Student: The target is phosphoserine phosphatase from Methanosarcina siciliae: MRNIELASQLVAAQAEKNEIKNSLKTDSGNQEIILKKIEKMTNTINEKSEAVDSIPEGLTATEVAVVRIARQDEIERIKLEKQRLRDLLGVE

The starting binder is a nanobody, numbered sequentially: EVQLVESGGGVVQPGGSLRLSCAASGSTFSTSIMAWYRQAPGKQRELVALIIPSGRIESADSVKGRFTISRVNAKDTVYLQMNSLRPEDTALYYCYMLDIGTPTLPKYWGQGTLVTVSS

Here is the predicted structure of the unmutated complex.
């Protein structure tokens, strides 16, 4: 009786594992869309990071300071959303 | 073109309240620093309050605790709630936009709305 029950549990576990594998295969298009979004966000982060200190003349010292803060806040928000998407996909 | 239209100014007694609104037209509001400036007769224009795209604010010491800046990006609108108004708050109040989404940092000014605090 124990061997028959154990064999049945192994068959059920294998079937469930196969269903999970098949679900991941059908989601490959969604994964590719998310990966392309992550790549675009990486490029945006790099472009904005290079521009943080690119400030034309004619701003007051206060304006310069808040522009730098606002640009850094935007970059950090994008980095956090990028990490959220990487976590969703299980990548580092 | 970006246009800024202020409203909500008027005459109020000391201790009263007003709420200023500034509606922006154009595509740059959500990536912009928004601010209120004021200019009293014979004085230089001064910053009252600002709010950056993330919602972080700064206010002049003279209005802290009395004035509150806020923004609603879905409406392209910035507000200034002015409480406990004093005669020295009498000024022309200007809406200001600084677009940080554009590398040249374009600036825009409204035409102003008058606030008079008088007994």
């Amino acid at each position: 009786m124990r061997n028959i029950e154990l064999a049945s549990q192994l068959v059920a576990a294998q079937a469930e594992k196969n269903e999970i594998k098949n679900s991941l295969k059908t989601d490959s298009g969604n994964q590719e869309i998310i990966l392309k979004k992550i790549e675009k966000m990486t490029n945006t982060i790099n472009e904005k990071s290079e521009a943080v200190d690119s400030i034309p003349e004619g701003l007051t010292a206060t304006e310069v300071a808040v522009v730098r803060i606002a640009r850094q806040d935007e970059i950090e928000r994008i980095k956090l959303e990028k990490q959220r998407l990487r976590d969703l996909l299980g990548v580092e | 073109e970006v246009q800024l239209v202020e409203s909500g100014g008027g005459v109020v007694q000391p201790g009263g309240s007003l709420r200023l609104s500034c509606a922006a037209s154009g595509s740059t509001f959500s990536t912009s620093i928004m601010a209120w400036y004021r200019q009293a007769p014979g004085k230089q224009r001064e910053l009252v309050a600002l709010i950056i795209p993330s919602g972080r604010i700064e206010s002049a010491d003279s209005v802290k605790g009395r004035f509150t800046i806020s923004r609603v990006n879905a409406k392209d609108t910035v507000y200034l709630q002015m409480n406990s108004l004093r005669p020295e708050d009498t000024a022309l109040y200007y809406c200001y936009m600084l677009d940080i989404g554009t590398p040249t940092l374009p600036k825009y000014w409204g035409q102003g709305t008058l606030v008079t605090v008088s007994s």

Tutor: Every structure and outcome here is a computed prediction, unconfirmed by experiment.

Student: What about glycine in place of binder Tyr96, isoleucine in place of Thr104 and phenylalanine in place of Leu105?

Tutor: Tyr96 hydrogen-bonds to target Glu63, Thr104 grazes target Pro56, and Leu105 rests against target Ile55, Pro56 and Val67. The variant ranks far lower, with no reliable pose, and no single swap can be blamed.

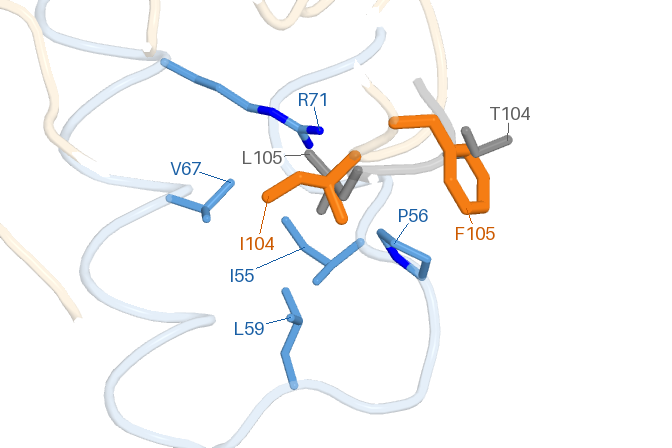
Binder Phe105 and Ile104 (orange) replace leucine and threonine (gray) near target Pro56 and Val67 (blue). Here and below, any dashes link polar atoms that lie close in one sampled model; the discussion ignores those that don't recur across predictions.

Student: And isoleucine in place of both Leu50 and Leu105?

Tutor: Leu50 touches target Val66, and Leu105 the patch just described. This ranks higher and becomes the working design. Ile50 keeps its contact, Ile105 trades target Ile55 for Leu59, and binder Arg56 settles against target Asp73. Isoleucine's branching may suit this nonpolar surface.

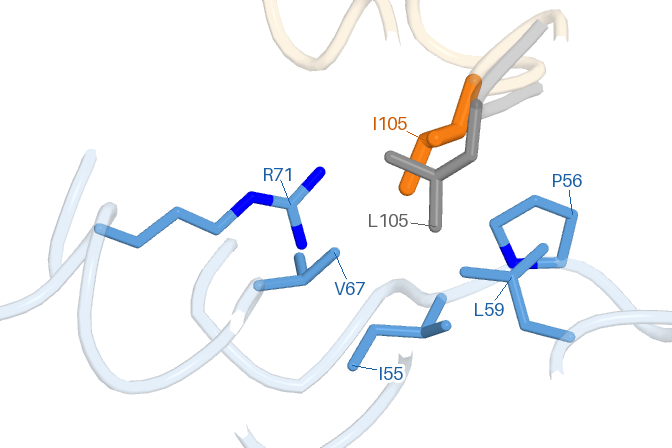
Binder Ile105, with the earlier leucine overlaid, near target Pro56, Leu59 and Val67.

Student: Phenylalanine in place of Leu98, with valine in place of Thr104?

Tutor: Leu98 now lies against target Glu63, while Thr104 brushes target Pro56. The pair underperforms badly in silico and cannot be placed with confidence. Contacts leave the cause open.

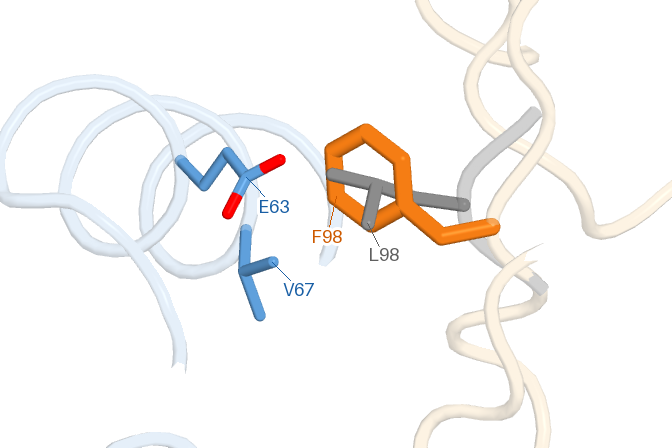
Phenylalanine in place of binder Leu98, near target Glu63 and Val67.

Student: Glutamine in place of Ile33 and threonine in place of Arg56?

Tutor: Ile33 covers target Val66, Val67 and Ala70, and Arg56 forms a salt bridge with target Asp73. The ranking falls steeply, and no dependable pose emerges. A polar amide on that hydrophobic helix face may be costly, as may the lost charge.

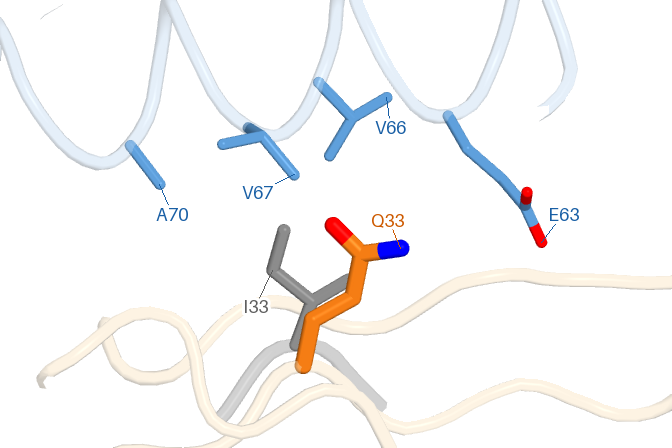
Glutamine in place of binder Ile33, near target Val66, Val67 and Ala70.

Student: How about glycine in place of Ile105 and valine in place of Lys107?

Tutor: Ile105 meets target Pro56, Leu59 and Val67. Lys107 hydrogen-bonds to the target's Gly58 backbone, touches its Leu59 and pairs with its Glu63. This ranks much lower, without a trustworthy pose, plausibly because nonpolar packing and a salt bridge vanish together.

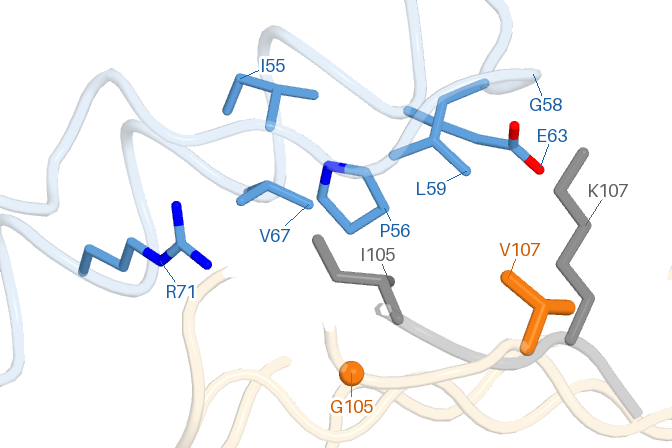
Swaps to binder Gly105 and Val107, near target Pro56, Leu59 and Glu63.

Student: Valine in place of Tyr96 and threonine in place of Lys107?

Tutor: Both old side chains bond to target Glu63. The variant underperforms heavily in silico. Neither replacement keeps a steady contact, probably because both are too short to reach the carboxylate.

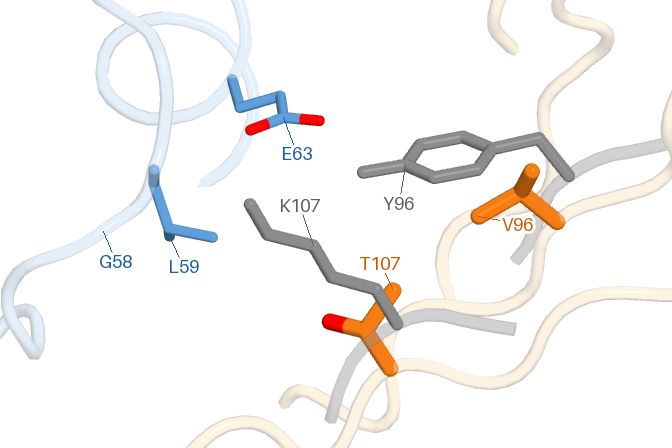
Swaps to binder Val96 and Thr107, near target Gly58, Leu59 and Glu63.

Student: Threonine in place of Pro53 and lysine in place of Arg56?

Tutor: Pro53 skims target Ala70, and Arg56 pairs with target Asp73. The ranking hardly moves, so the working design stays. Thr53 remains peripheral, and Lys56 preserves the salt bridge, suggesting either positive group serves.

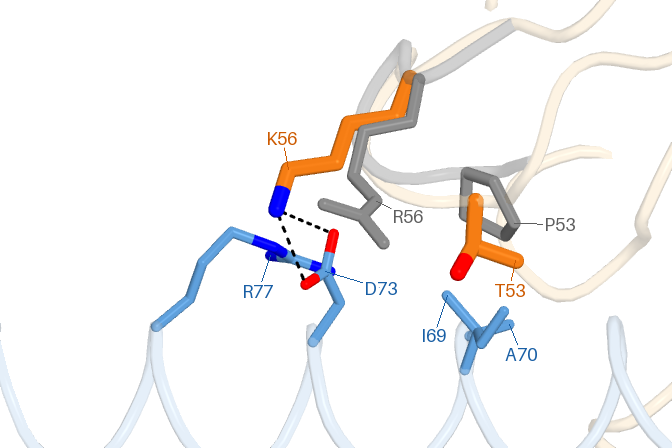
Swaps to binder Thr53 and Lys56, near target Ala70, Asp73 and Arg77.

Student: Leucine in place of Ile50, plus serine in place of Thr104?

Tutor: Ile50 sits on target Val66, and Thr104 grazes target Pro56. This ranks about level and is not kept. Both contacts persist, hinting that the earlier gain owes more to Ile105 than to Ile50.

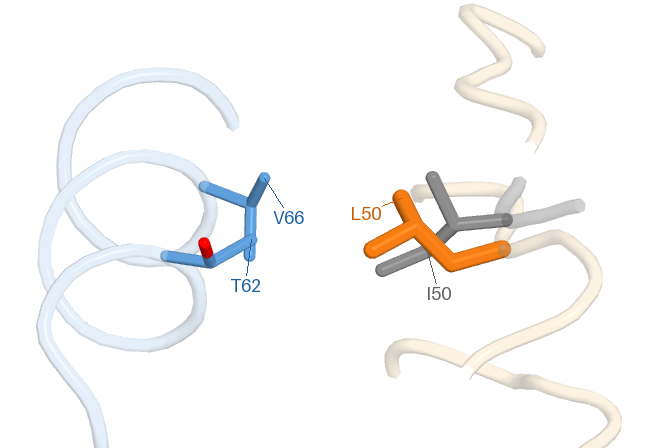
Leucine in place of binder Ile50, near target Thr62 and Val66.

Student: What of valine in place of Ile33 and aspartate in place of Ile105?

Tutor: Both isoleucines touch the patch around target Val67. The variant ranks far lower, its placement uncertain. Burying a charge there is probably expensive, though the smaller valine may contribute.

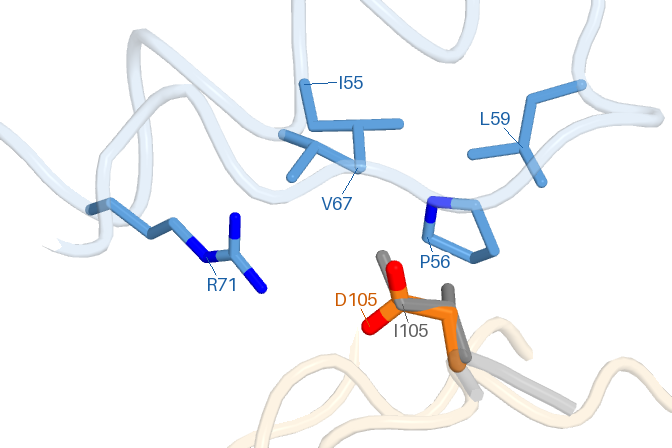
The swap to binder Asp105, overlaid on the earlier pose, near target Pro56, Leu59 and Val67.

Student: Tryptophan in place of Ile33 and lysine in place of Arg56?

Tutor: Ile33 fits against target Val66, Val67 and Ala70, and Arg56 bridges to target Asp73. In silico this underperforms severely, yielding no convincing pose. Since Lys56 is tolerated in another variant, tryptophan's bulk is the likelier cause.

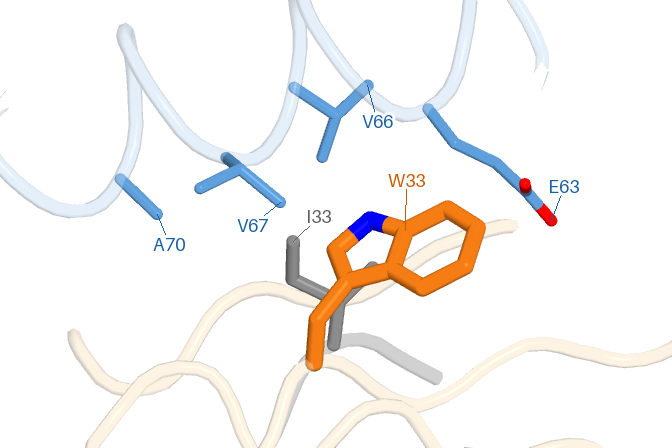
Tryptophan in place of binder Ile33, near target Val66, Val67 and Ala70.

Student: Phenylalanine in place of Ile33 and valine in place of Ile100?

Tutor: The two isoleucines share target Val67. This ranks much lower, again without a reliable pose. A ring at 33 may crowd the helix, but shortening residue 100 could also matter.

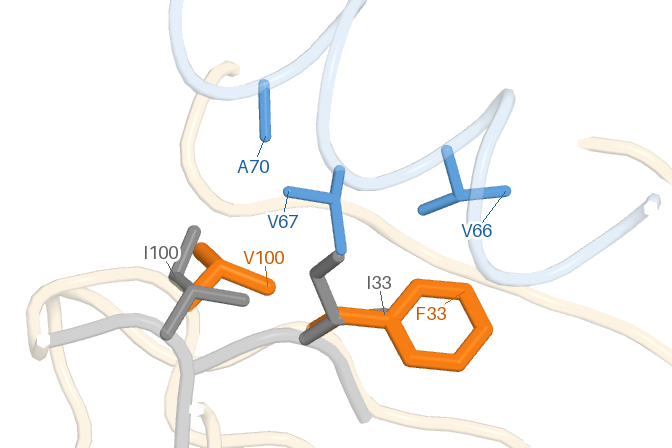
Swaps to binder Phe33 and Val100, near target Val66, Val67 and Ala70.

Student: Phenylalanine in place of Tyr96 and arginine in place of Lys107?

Tutor: Both originals engage target Glu63. The ranking is essentially unchanged, and neither swap is kept. Phe96 loses the hydrogen bond, but Arg107 holds the target's Glu63 and Gly58 backbone, so one charged partner may suffice.

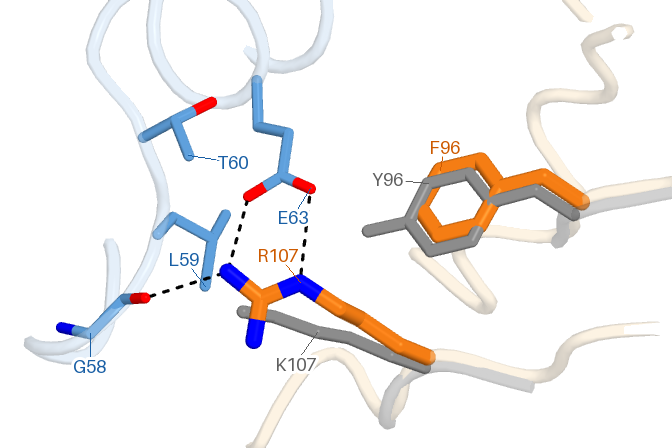
Swaps to binder Phe96 and Arg107, near target Gly58 and Glu63.

Student: Valine in place of Ile33, serine in place of Arg56 and methionine in place of Ile100?

Tutor: Ile33 spans target Val66, Val67 and Ala70, Arg56 pairs with target Asp73, and Ile100 touches target Val67. The variant ranks lower. On the target, Val33 reaches only Val66, Ser56 makes no salt bridge, and Met100 covers Val67 and Ala70, apparently too little compensation.

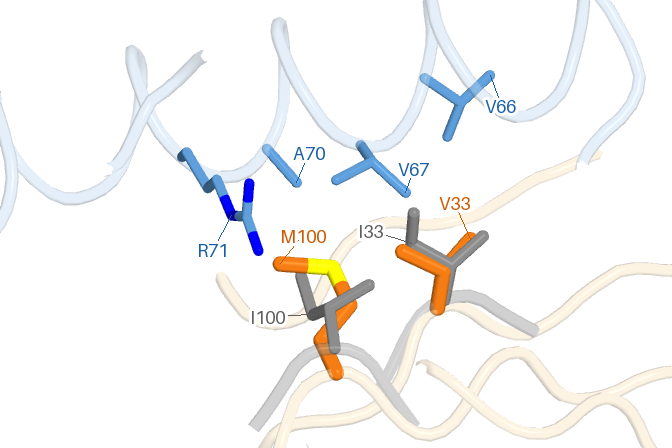
Swaps to binder Val33 and Met100, near target Val66, Val67 and Ala70.

Student: Tyrosine in place of Arg56, lysine in place of Tyr96 and arginine in place of Lys107?

Tutor: Arg56 pairs with target Asp73, and the other two bond to target Glu63. This outperforms the working design in silico and replaces it. Tyr56 lies against target Ile69, Lys96 takes over the salt bridge to Glu63, and Arg107 and binder Leu98 rest on target Leu59. Relocating the charge while adding nonpolar contact may help, though no swap is isolated.

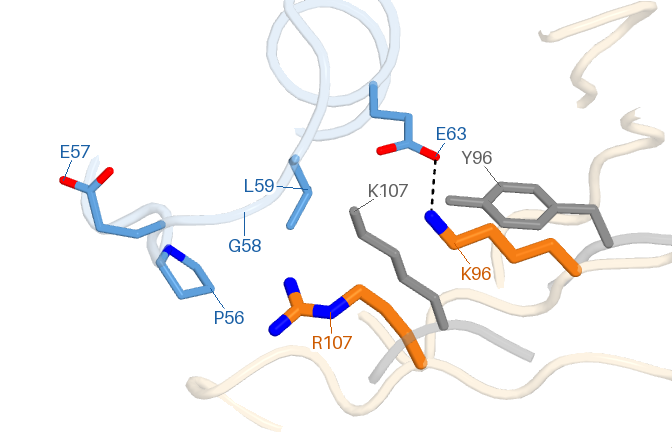
Swaps to binder Lys96 and Arg107, near target Leu59 and Glu63.

Student: Tyrosine in place of Leu98 and leucine in place of Pro103?

Tutor: Leu98 contacts target Leu59 and Glu63, while Pro103 skims target Ser54, Pro56 and Arg71. The variant ranks about the same and is set aside. Tyr98 adds a hydrogen bond to Glu63, perhaps offset by binder Ile100 leaving target Val67.

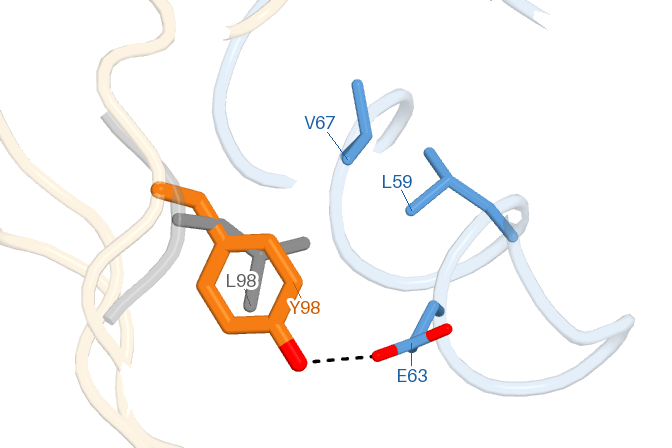
Tyrosine in place of binder Leu98, near target Leu59, Glu63 and Val67.

Student: Threonine in place of Ile52 and aspartate in place of binder Ser54?

Tutor: Ile52 touches target Val66, Ile69 and Ala70, and Ser54 hydrogen-bonds to target Asp73. The pair ranks higher and is carried forward. Thr52 keeps only Ala70, while Asp54 lies against Asp73 and forms a salt bridge with target Arg77. That pairing may outweigh the lost packing.

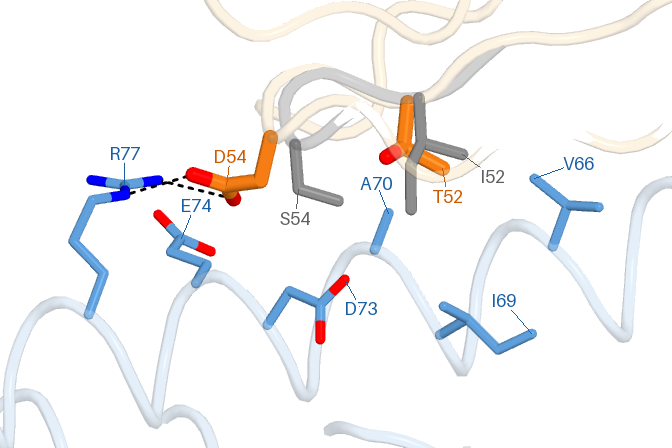
Swaps to binder Thr52 and Asp54, near target Ala70, Asp73 and Arg77.

Student: Tyrosine in place of Pro103 and glycine in place of Ile105?

Tutor: Pro103 brushes target Pro56 and Arg71, and Ile105 presses on target Pro56 and Val67. The ranking drops sharply. Tyr103 reaches Pro56, but Gly105 holds no lasting contact, and binder Asp54 sits near the like charge of target Asp73. Losing the hydrophobic side chain at 105 is a plausible cause.

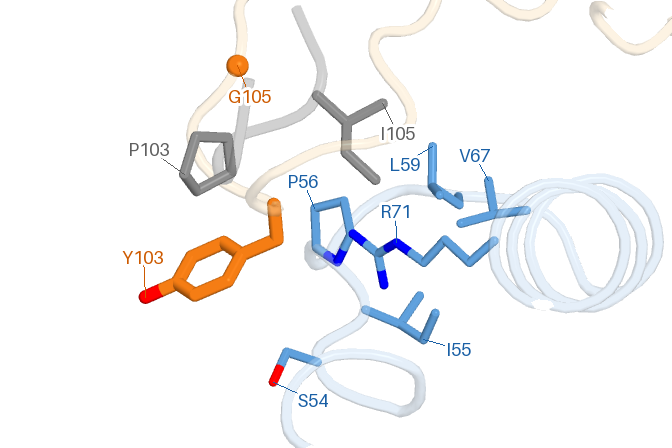
Swaps to binder Tyr103 and Gly105, near target Pro56, Val67 and Arg71.

Student: Tryptophan in place of Thr52, lysine in place of Asp54 and aspartate in place of Glu58?

Tutor: Thr52 meets target Ala70, Asp54 pairs with target Arg77, and Glu58 grazes target Thr62 and Val66. This underperforms greatly in silico, with no settled pose. Crowding at 52 or repulsion between Lys54 and Arg77 could be responsible.

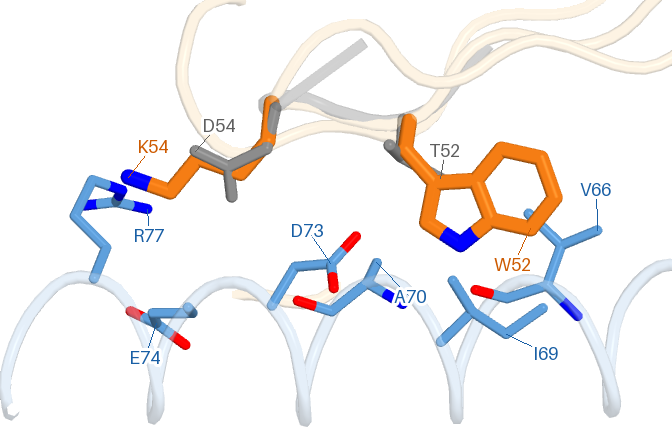
Swaps to binder Trp52 and Lys54, overlaid on the earlier pose, near target Ala70, Asp73 and Arg77.

Student: Serine in place of Asp54 and valine in place of Leu98?

Tutor: Asp54 bridges to target Arg77, and Leu98 lies on target Leu59 and Glu63. The variant ranks far lower. Ser54 trades the salt bridge for a hydrogen bond to target Asp73, Val98 scarcely reaches Leu59, and binder Ile105 loses target Val67. Both charge and packing may matter.

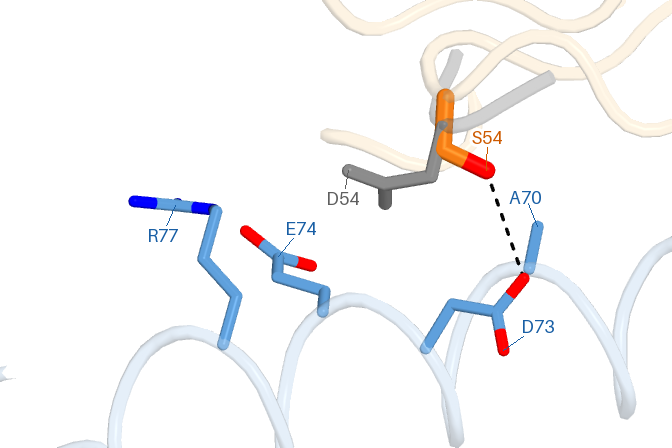
Serine in place of binder Asp54, near target Asp73 and Arg77.

Student: Which design ranks highest overall?

Tutor: The one carrying Ile50, Thr52, Asp54, Tyr56, Lys96, Ile105 and Arg107. It ranks far above the start, with a confidently predicted interface: EVQLVESGGGVVQPGGSLRLSCAASGSTFSTSIMAWYRQAPGKQRELVAIITPDGYIESADSVKGRFTISRVNAKDTVYLQMNSLRPEDTALYYCKMLDIGTPTIPRYWGQGTLVTVSS

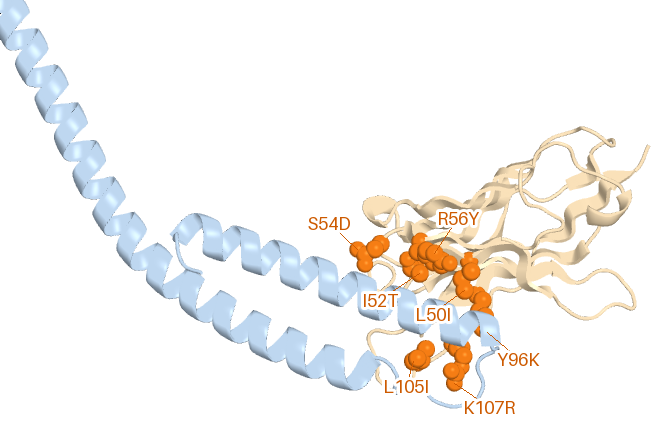
The final complex, with the target pale blue, the binder pale orange and the changed side chains as orange spheres.

Student: So what does this target want from a binder?

Tutor: The predictions favor medium-sized aliphatic side chains over its nonpolar patch. Binder Ile33, Ile50 and Ile100 cover the target helix at Val66, Val67 and Ala70, while binder Leu98 and Ile105 reach the target loop at Leu59 and Pro56. Binder Tyr56 and Arg107 extend the packing to target Ile69 and Leu59.

They also favor complementary charges: a positive residue at binder 96 or 107 for target Glu63, and aspartate at 54, alongside a small Thr52, for target Arg77. Variants with aromatic or polar residues at 33, glycine or aspartate at 105, or no positive partner for Glu63 all rank far lower. Those choices look best avoided, though each comes bundled with other swaps.